Designing a minibinder against a bacterial DNA polymerase beta domain

The surface our binder covers is a small hydrophobic patch on a helix, bordered by acidic side chains from that helix, a strand and nearby loops. It belongs to a bacterial DNA polymerase beta domain protein region, and our helical minibinder of 85 residues meets it mainly with its third and fourth helices.

Target sequence: MKTPLALPIKIPIVKLKDFCQRNEIDKLSLFGSVLREDFTPESDVDLLVEFAKGKTPGLAIVDLQDELSQMLGREVDLRTPAELSHFFRERVLSEAVIIYAKN

Starting binder: MSRFRRFRRITERERELLEIAYEFSRVIREYLLFNAGEDPEILERFMKRLDRYYERALRENSRRYYFRFLRLYERLYRAYEESRR

Structure prediction before any mutation:
């Protein structure tokens, strides 16, 4: 069964799909403390984003982060795979929980 | 204070690097405004977020916000390097 684990946050799937399509996102995943027991009501949400080839927004990434923060009601820390620590990149990629993937 | 919170606080060296990067980010901002084709409104929103992370790293003594600041700073620095080519 591909049912995701019980998440401590509510994901507005329809809004999220629209956001990802508008911003040329191929995949968006949860990682970090939201997947662990040390997540709290005050914790930020760590998101891993993979953009379509050549569609990385540059400095505008902060606008995407802000929109996701408003959507989720929490501060979001948005990272690309290249921005993951070299030490932890493969573990994060293997443990991340996909919440959007382009069909 | 719990011992496990030690590793979430910025070190003296990290604080020094934070200050250096913050100071140079001011120089980069001016350069990008006047010498590169960056959209000023996008740059201003980006700098506002960078400044917010800087302030929270110091106010909360937070390595989480220190690393968030550094990731934005690296994007800013990359834009700076590309604009100079």
């Amino acid at each position: 069964m591909k049912t995701p684990l019980a998440l401590p946050i509510k994901i507005p799937i329809v809004k999220l799909k629209d956001f990802c399509q508008r911003n040329e996102i191929d995949k968006l995943s949860l990682f970090g403390s939201v997947l662990r027991e040390d997540f709290t009501p005050e914790s930020d949400v760590d998101l891993l984003v993979e953009f379509a080839k050549g569609k990385t927004p540059g400095l505008a990434i902060v606008d995407l982060q802000d929109e996701l923060s408003q959507m989720l009601g929490r501060e979001v820390d948005l990272r690309t795979p290249a921005e993951l620590s070299h030490f932890f990149r493969e573990r994060v990629l293997s443990e991340a929980v996909i919440i959007y993937a382009k069909n | 204070m719990s011992r496990f919170r030690r590793f979430r606080r910025i070190t003296e060296r990290e604080r020094e690097l934070l200050e250096i990067a913050y100071e140079f980010s001011r120089v980069i901002r001016e350069y990008l405004l006047f010498n590169a084709g960056e959209d000023p409104e996008i740059l201003e929103r980006f700098m506002k977020r960078l400044d917010r992370y800087y302030e929270r790293a110091l106010r909360e003594n937070s390595r989480r916000y220190y690393f968030r600041f550094l990731r934005l700073y690296e994007r800013l620095y990359r834009a700076y390097e590309e604009s100079r080519r």

The target's Leu59, Ala60, Ile61 and Val62 form the patch, and its Asp44, Asp63, Asp66, Glu75, Asp77 and Glu83 supply the negative charge. Every structure and every change in binding here is computed, and none is measured. Each candidate makes one substitution in the running best, which is initially the starting binder.

Problem. In which direction does Ala79Tyr shift predicted affinity for the target?

Solution. Downward; affinity likely drops, and we keep the starting binder. Ala79, on the fourth helix, only grazes the target's Leu59, whereas tyrosine lies against both Gly58 and Leu59. Amid other shifts, the binder's Arg68 loses its salt bridge to the target's Asp77, and its Leu72 leaves the target's Val62. The large ring may disturb how the helix sits.

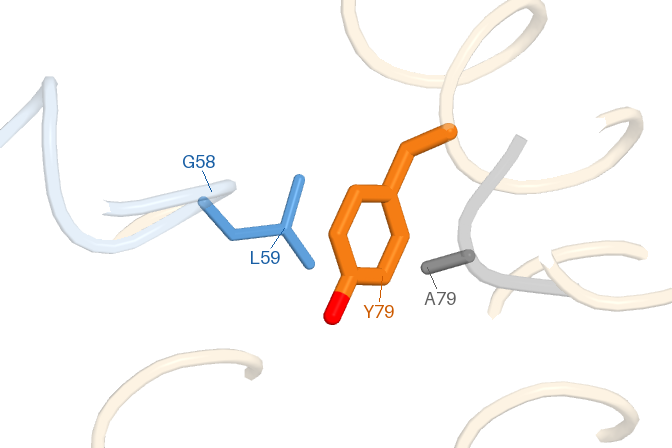
Ala79Tyr beside the target's Gly58 and Leu59, with the old side chain in gray, the new one in orange and target residues in blue. The close-ups each come from a single predicted structure, whose polar contacts are dashed; the description keeps to bonds found in a majority of the models.

Problem. Does Arg68Trp help or harm predicted binding?

Solution. It harms it greatly, and is dropped. From the fourth helix, Arg68 forms salt bridges with the target's Asp44, Glu75 and Asp77. Tryptophan rests against the same residues and hydrogen bonds to Asp44, but it is neutral. This acidic cluster probably needs a positive charge, which added bulk cannot replace.

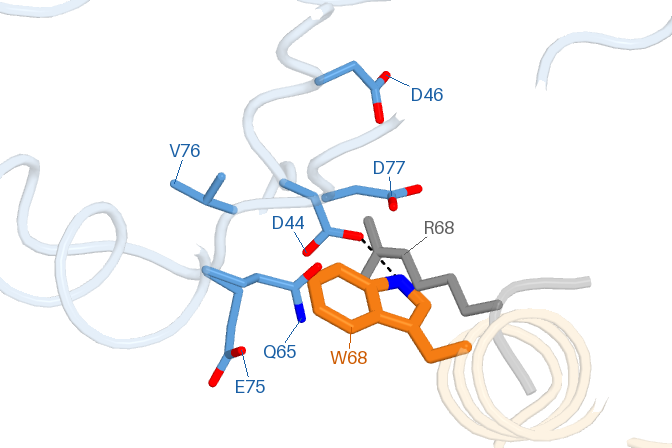
Arg68Trp with the target's Asp44, Glu75, Val76 and Asp77.

Problem. The Phe46Arg variant and the running best are expected to bind about equally: true or false?

Solution. False; the variant is predicted to bind far worse, so phenylalanine stays. Phe46, on the third helix, covers the target's Leu59 and Val62. With arginine, the model cannot place the binder reliably, so we have no new contacts to read. Putting a charge against hydrophobic side chains is a plausible cause.

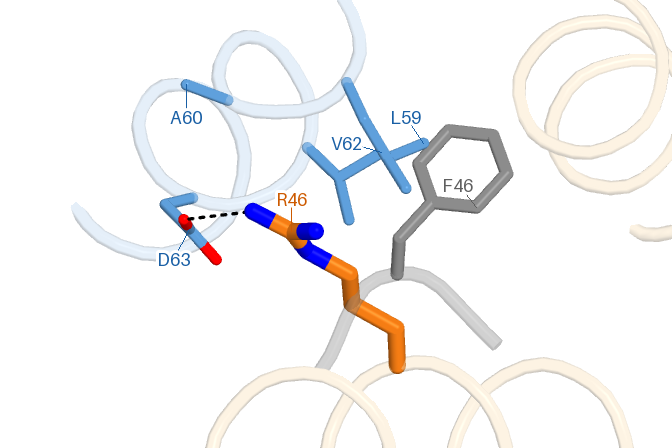
Phe46Arg with the target's Leu59, Ala60, Val62 and Asp63.

Problem. Is predicted binding gained or reduced with Arg75His?

Solution. Neither; it is about unchanged, and we keep arginine. Arg75, on the fourth helix, leans on the target's Ile61 and forms a salt bridge with Glu83. Histidine touches both and hydrogen bonds to Glu83. A polar link to that glutamate seems sufficient, even without a full charge.

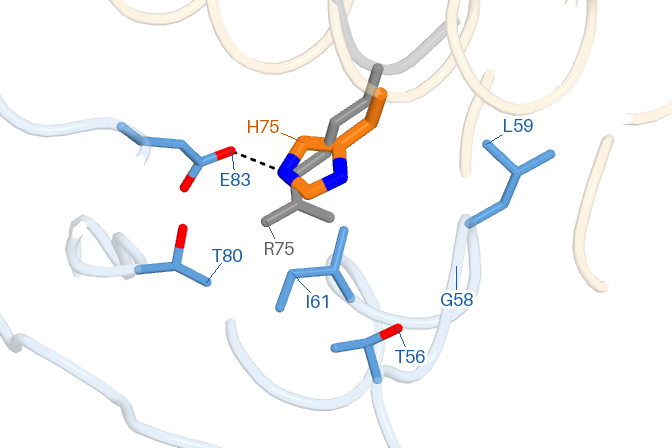
Arg75His with the target's Ile61 and Glu83.

Problem. Which way does Leu43Met move the computed affinity?

Solution. Downward, so the running best stands. Leu43, on the third helix, scarcely reaches the target's Leu59, while methionine settles against it. Elsewhere, the binder's Arg75 gains a hydrogen bond to the backbone of the target's Leu78, and its Arg49 slips off the target's Val62. These mixed changes offer no clear explanation.

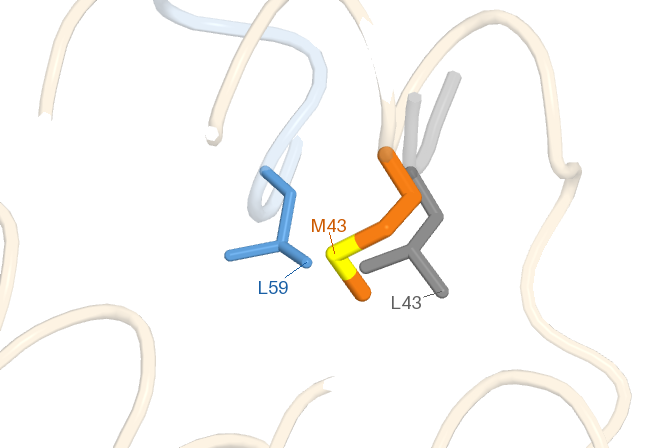
Leu43Met beside the target's Leu59.

Problem. Is Arg64Lys expected to help binding or to harm it?

Solution. It helps in the model, and this candidate becomes the running best. Arg64, on the fourth helix, hardly meets the target's Asp44, but lysine forms a salt bridge with that loop residue. Both side chains are positive, so the benefit presumably comes from placement: the shorter lysine puts its charge where the aspartate can use it.

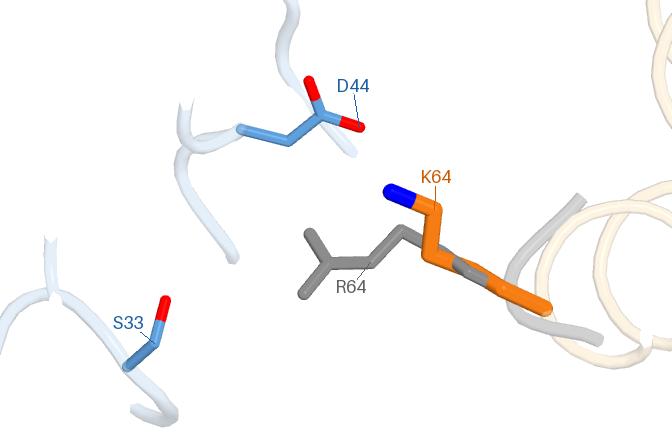
Arg64Lys with the target's Ser33 and Asp44.

Problem. Is it true that the Ala79Phe variant and the running best, now carrying Lys64, have about equal predicted affinity?

Solution. No; the variant is predicted to bind worse and is set aside. Phenylalanine presses on the target's Leu59, which alanine only brushes, but the binder's Arg75 loses a hydrogen bond it now makes to the backbone of the target's Gly58. Tyrosine also fares worse here, which suggests too little room for an aromatic ring.

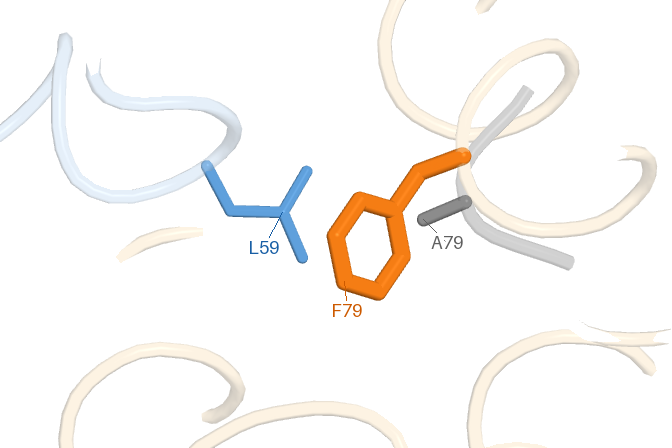
Ala79Phe beside the target's Leu59.

Problem. With Leu32Ser, does the model show binding gained or reduced?

Solution. Reduced, and leucine stays. Leu32, on the second helix, has only a glancing contact with the target's Leu59, and serine has no lasting contact with the target at all. So small a change explains little. Perhaps the leucine helps hold the binder's own helices together, a job that a small polar residue does poorly.

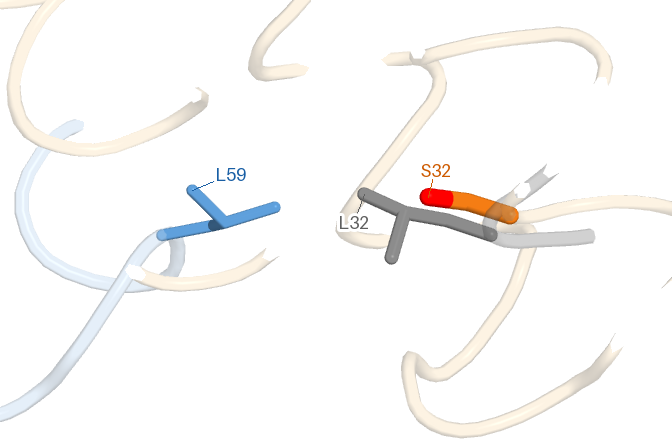
Leu32Ser near the target's Leu59.

Problem. In which direction would you expect Arg71Asn to shift affinity?

Solution. Downward; affinity likely falls, and we discard the candidate. Arg71, on the fourth helix, forms a salt bridge with the target's Asp77 and lies against Arg79 and Glu83, despite sharing a positive charge with the former. Asparagine keeps the packing and removes that repulsion, but gives up the salt bridge. Arginine's advantages apparently outweigh its awkward neighbor.

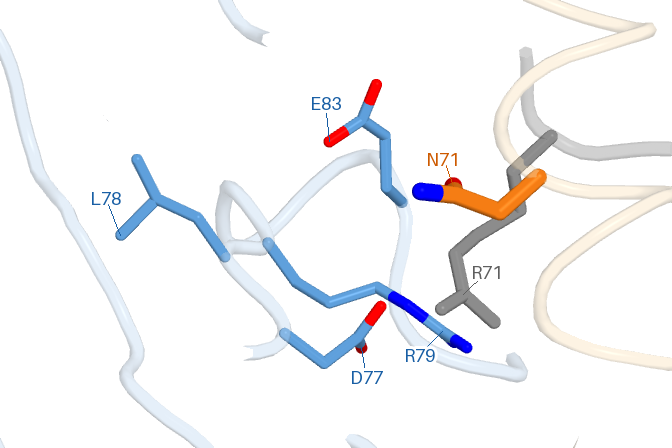
Arg71Asn with the target's Asp77, Arg79 and Glu83.

Problem. Plainly, does Arg45Tyr help or harm modelled binding?

Solution. It harms it badly, and arginine remains. On the third helix, Arg45 pairs its charge with the target's Asp63. Tyrosine spreads over Val62, Asp63 and Asp66 and hydrogen bonds to Asp66, while the binder's Arg75 loses its bond to the target's Gly58. The broader contact seems a poor exchange for a salt bridge.

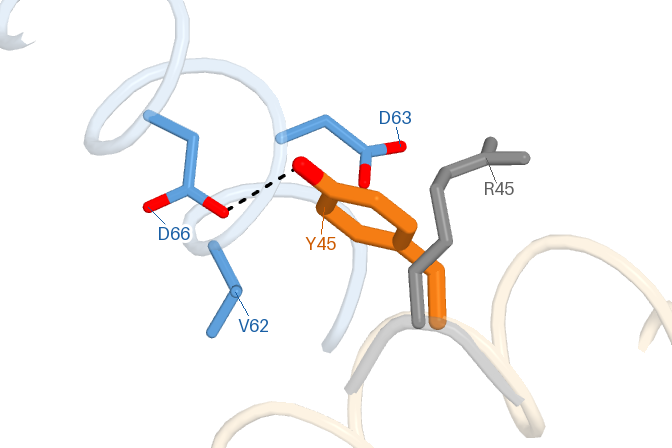
Arg45Tyr with the target's Val62, Asp63 and Asp66.

Problem. True or false: should the Arg75Leu variant bind about as well as the running best?

Solution. False; its predicted binding is worse, and it goes no further. Arg75 engages the target's Gly58 backbone, Ile61 and Glu83, whereas leucine merely rests on Glu83. The binder's Arg71 picks up a salt bridge to that glutamate, apparently without making up the loss. Recall that histidine is tolerated: reaching Ile61 while bonding to Glu83 may be what counts.

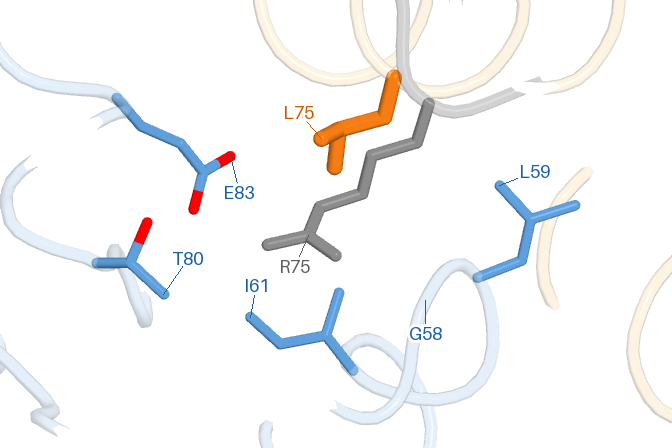
Arg75Leu with the target's Gly58, Ile61 and Glu83.

Problem. Does Arg71Lys bring a gain or a reduction in computed binding?

Solution. A reduction, so Arg71 stays. Lysine preserves the salt bridge with the target's Asp77 and the contacts with Arg79 and Glu83, and even adds hydrogen bonds to Gln65 and the Leu78 backbone. The contacts do not account for this result. Arginine's flat, spread-out charge may simply fit better here.

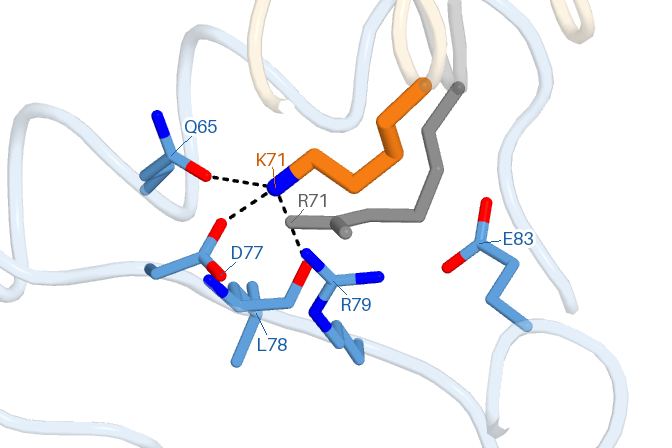
Arg71Lys with the target's Gln65, Asp77, Leu78, Arg79 and Glu83.

Problem. Which way does predicted affinity go with Leu72Ile?

Solution. Steeply downward, and the running best is unchanged. Leu72, on the fourth helix, sits against the target's Val62, which isoleucine hardly reaches. Some contacts form elsewhere, but the binder's Arg68 loses its salt bridge with the target's Asp77. Isoleucine branches close to the backbone, so it probably puts its bulk in the wrong place to cover the valine.

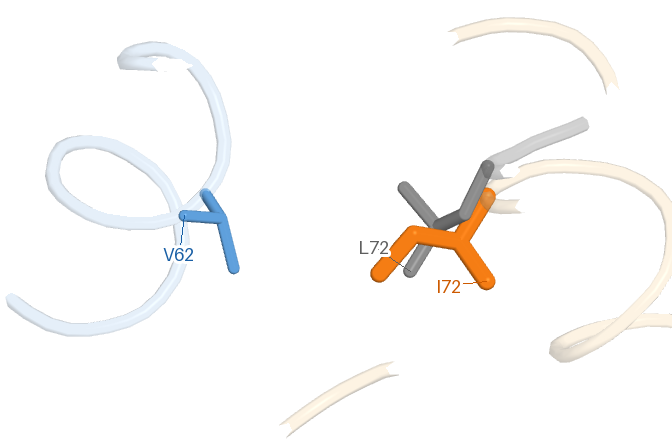
Leu72Ile beside the target's Val62.

Problem. Is Phe46Met a help or a harm to predicted binding?

Solution. A large harm, and we retain Phe46. Methionine keeps the contact with the target's Leu59 but abandons Val62. Among other rearrangements, the binder's Arg68 again parts from the target's Asp77. Since arginine also fares badly here, we can infer that the position wants a broad hydrophobic ring that spans the patch.

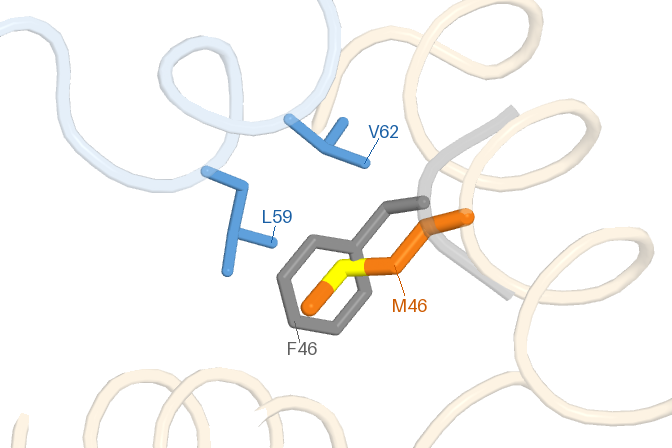
Phe46Met with the target's Leu59 and Val62.

Problem. The Arg71Asp variant and the running best come out about equal in predicted binding: true or false?

Solution. False; the variant is far worse in the model and is rejected. Aspartate turns the repulsion from the target's Arg79 into a salt bridge, but forfeits the link to Asp77 and the contact with Glu83. It also brings negative charge near those acids, which likely explains why it costs more than asparagine or lysine. Read the whole neighborhood before reversing a charge.

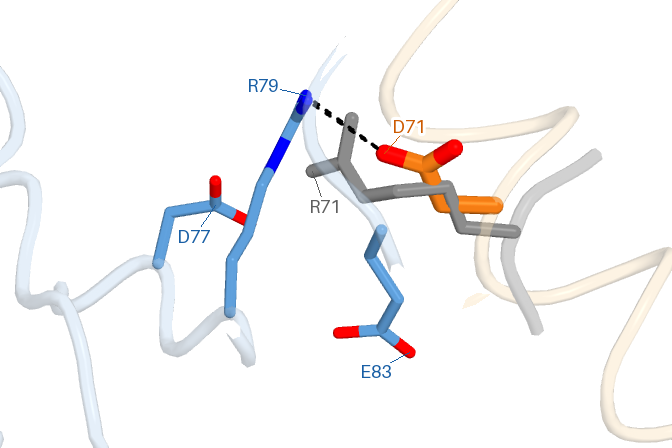
Arg71Asp with the target's Asp77, Arg79 and Glu83.

Problem. Is binding expected to be gained or reduced with Leu72Trp?

Solution. Gained, by prediction, and this candidate is the new running best. Tryptophan keeps leucine's contact with the target's Val62 and extends to Gln65. The binder's Ala79 now meets the target's Leu59, its Arg75 switches from the target's Gly58 backbone to that of Leu78, and its Arg45 and Arg49 lose some packing. Set beside isoleucine, this suggests that the position rewards reach and coverage.

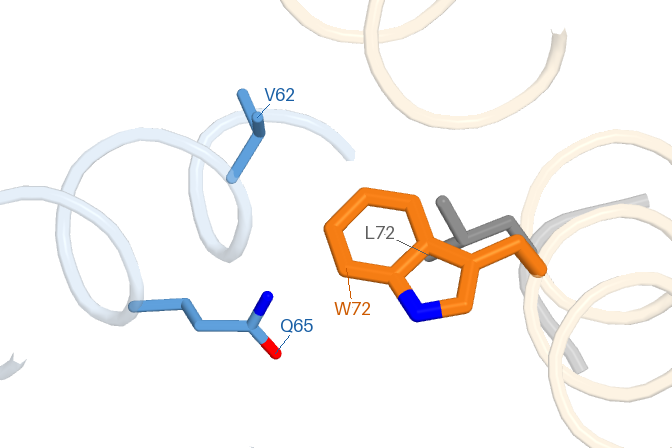
Leu72Trp with the target's Val62 and Gln65.

Problem. In which direction does Ile42Phe shift predicted affinity, now that Lys64 and Trp72 are both in place?

Solution. Downward, so we keep isoleucine. On the third helix, Ile42 nestles against the target's Leu59 and Ala60. Phenylalanine holds on to Ala60 but trades Leu59 for Asp63. Exchanging a hydrophobic partner for a charged one is probably a poor bargain for a nonpolar ring.

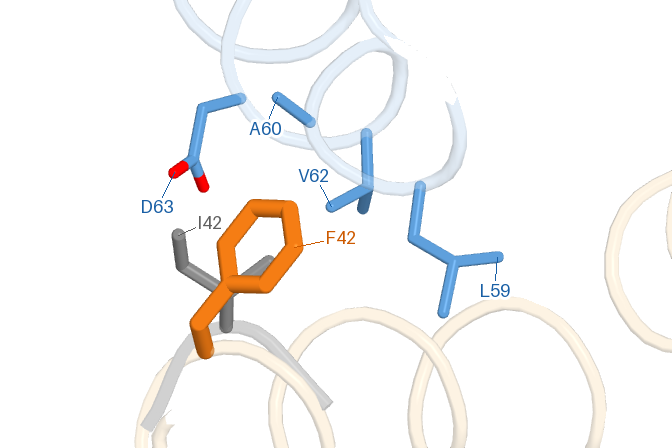
Ile42Phe with the target's Leu59, Ala60 and Asp63.

Problem. Does Arg49Val help or harm binding in the model?

Solution. Neither, really, and the substitution is not adopted. Arg49, on the third helix, forms salt bridges with the target's Asp66 and Glu75, while valine only skims Val62 and Gln65. The contacts leave this tolerance unexplained, though salt bridges exposed to water often contribute little.

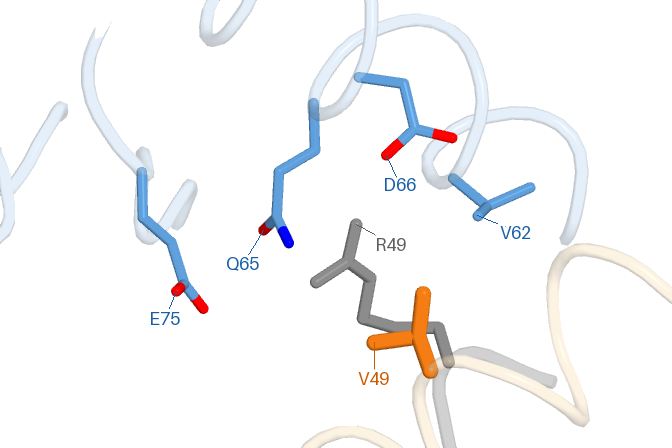
Arg49Val with the target's Val62, Gln65, Asp66 and Glu75.

The best design overall is therefore Arg64Lys + Leu72Trp. Its interface is modelled with confidence, and it is predicted to bind far better than the starting binder.

Final binder: MSRFRRFRRITERERELLEIAYEFSRVIREYLLFNAGEDPEILERFMKRLDRYYERALRENSRKYYFRFLRWYERLYRAYEESRR

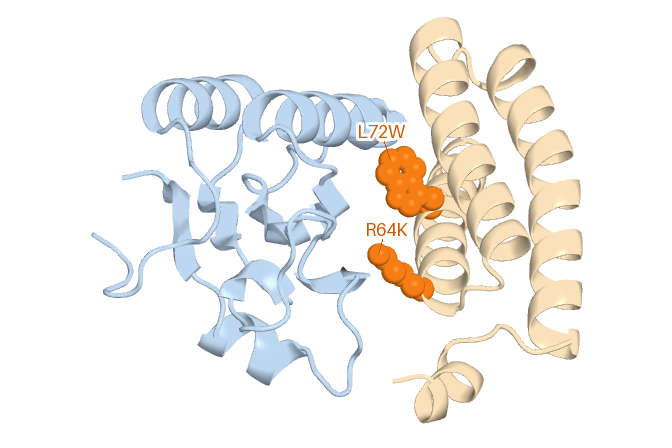
The whole final complex, with the target in pale blue, the binder in pale orange and the side chains that differ from the start as orange spheres.

So what does this target want from a binder? The predictions favor well-fitted hydrophobic cover for its patch: the binder's Ile42 on the target's Leu59 and Ala60, Phe46 across Leu59 and Val62, and Trp72 on Val62 and Gln65. Around that center they favor positive side chains, with the binder's Arg45 at the target's Asp63, Lys64 at Asp44, Arg68 at Asp44 and Asp77, and Arg71 at Asp77. Binder position 75 appears to need a side chain that touches the target's Ile61 and bonds to Glu83, as arginine and histidine do, while position 49 can give up its charge.

Within the binder, the predictions argue against aromatic rings at 42, 45, 68 and 79, arginine or methionine at 46, isoleucine at 72 and leucine at 75. They also favor leaving Leu32, Leu43 and Arg71 alone, and especially keeping negative charge away from position 71. Throughout, they prefer a side chain whose shape and charge suit its neighbors to one that merely touches more of the target.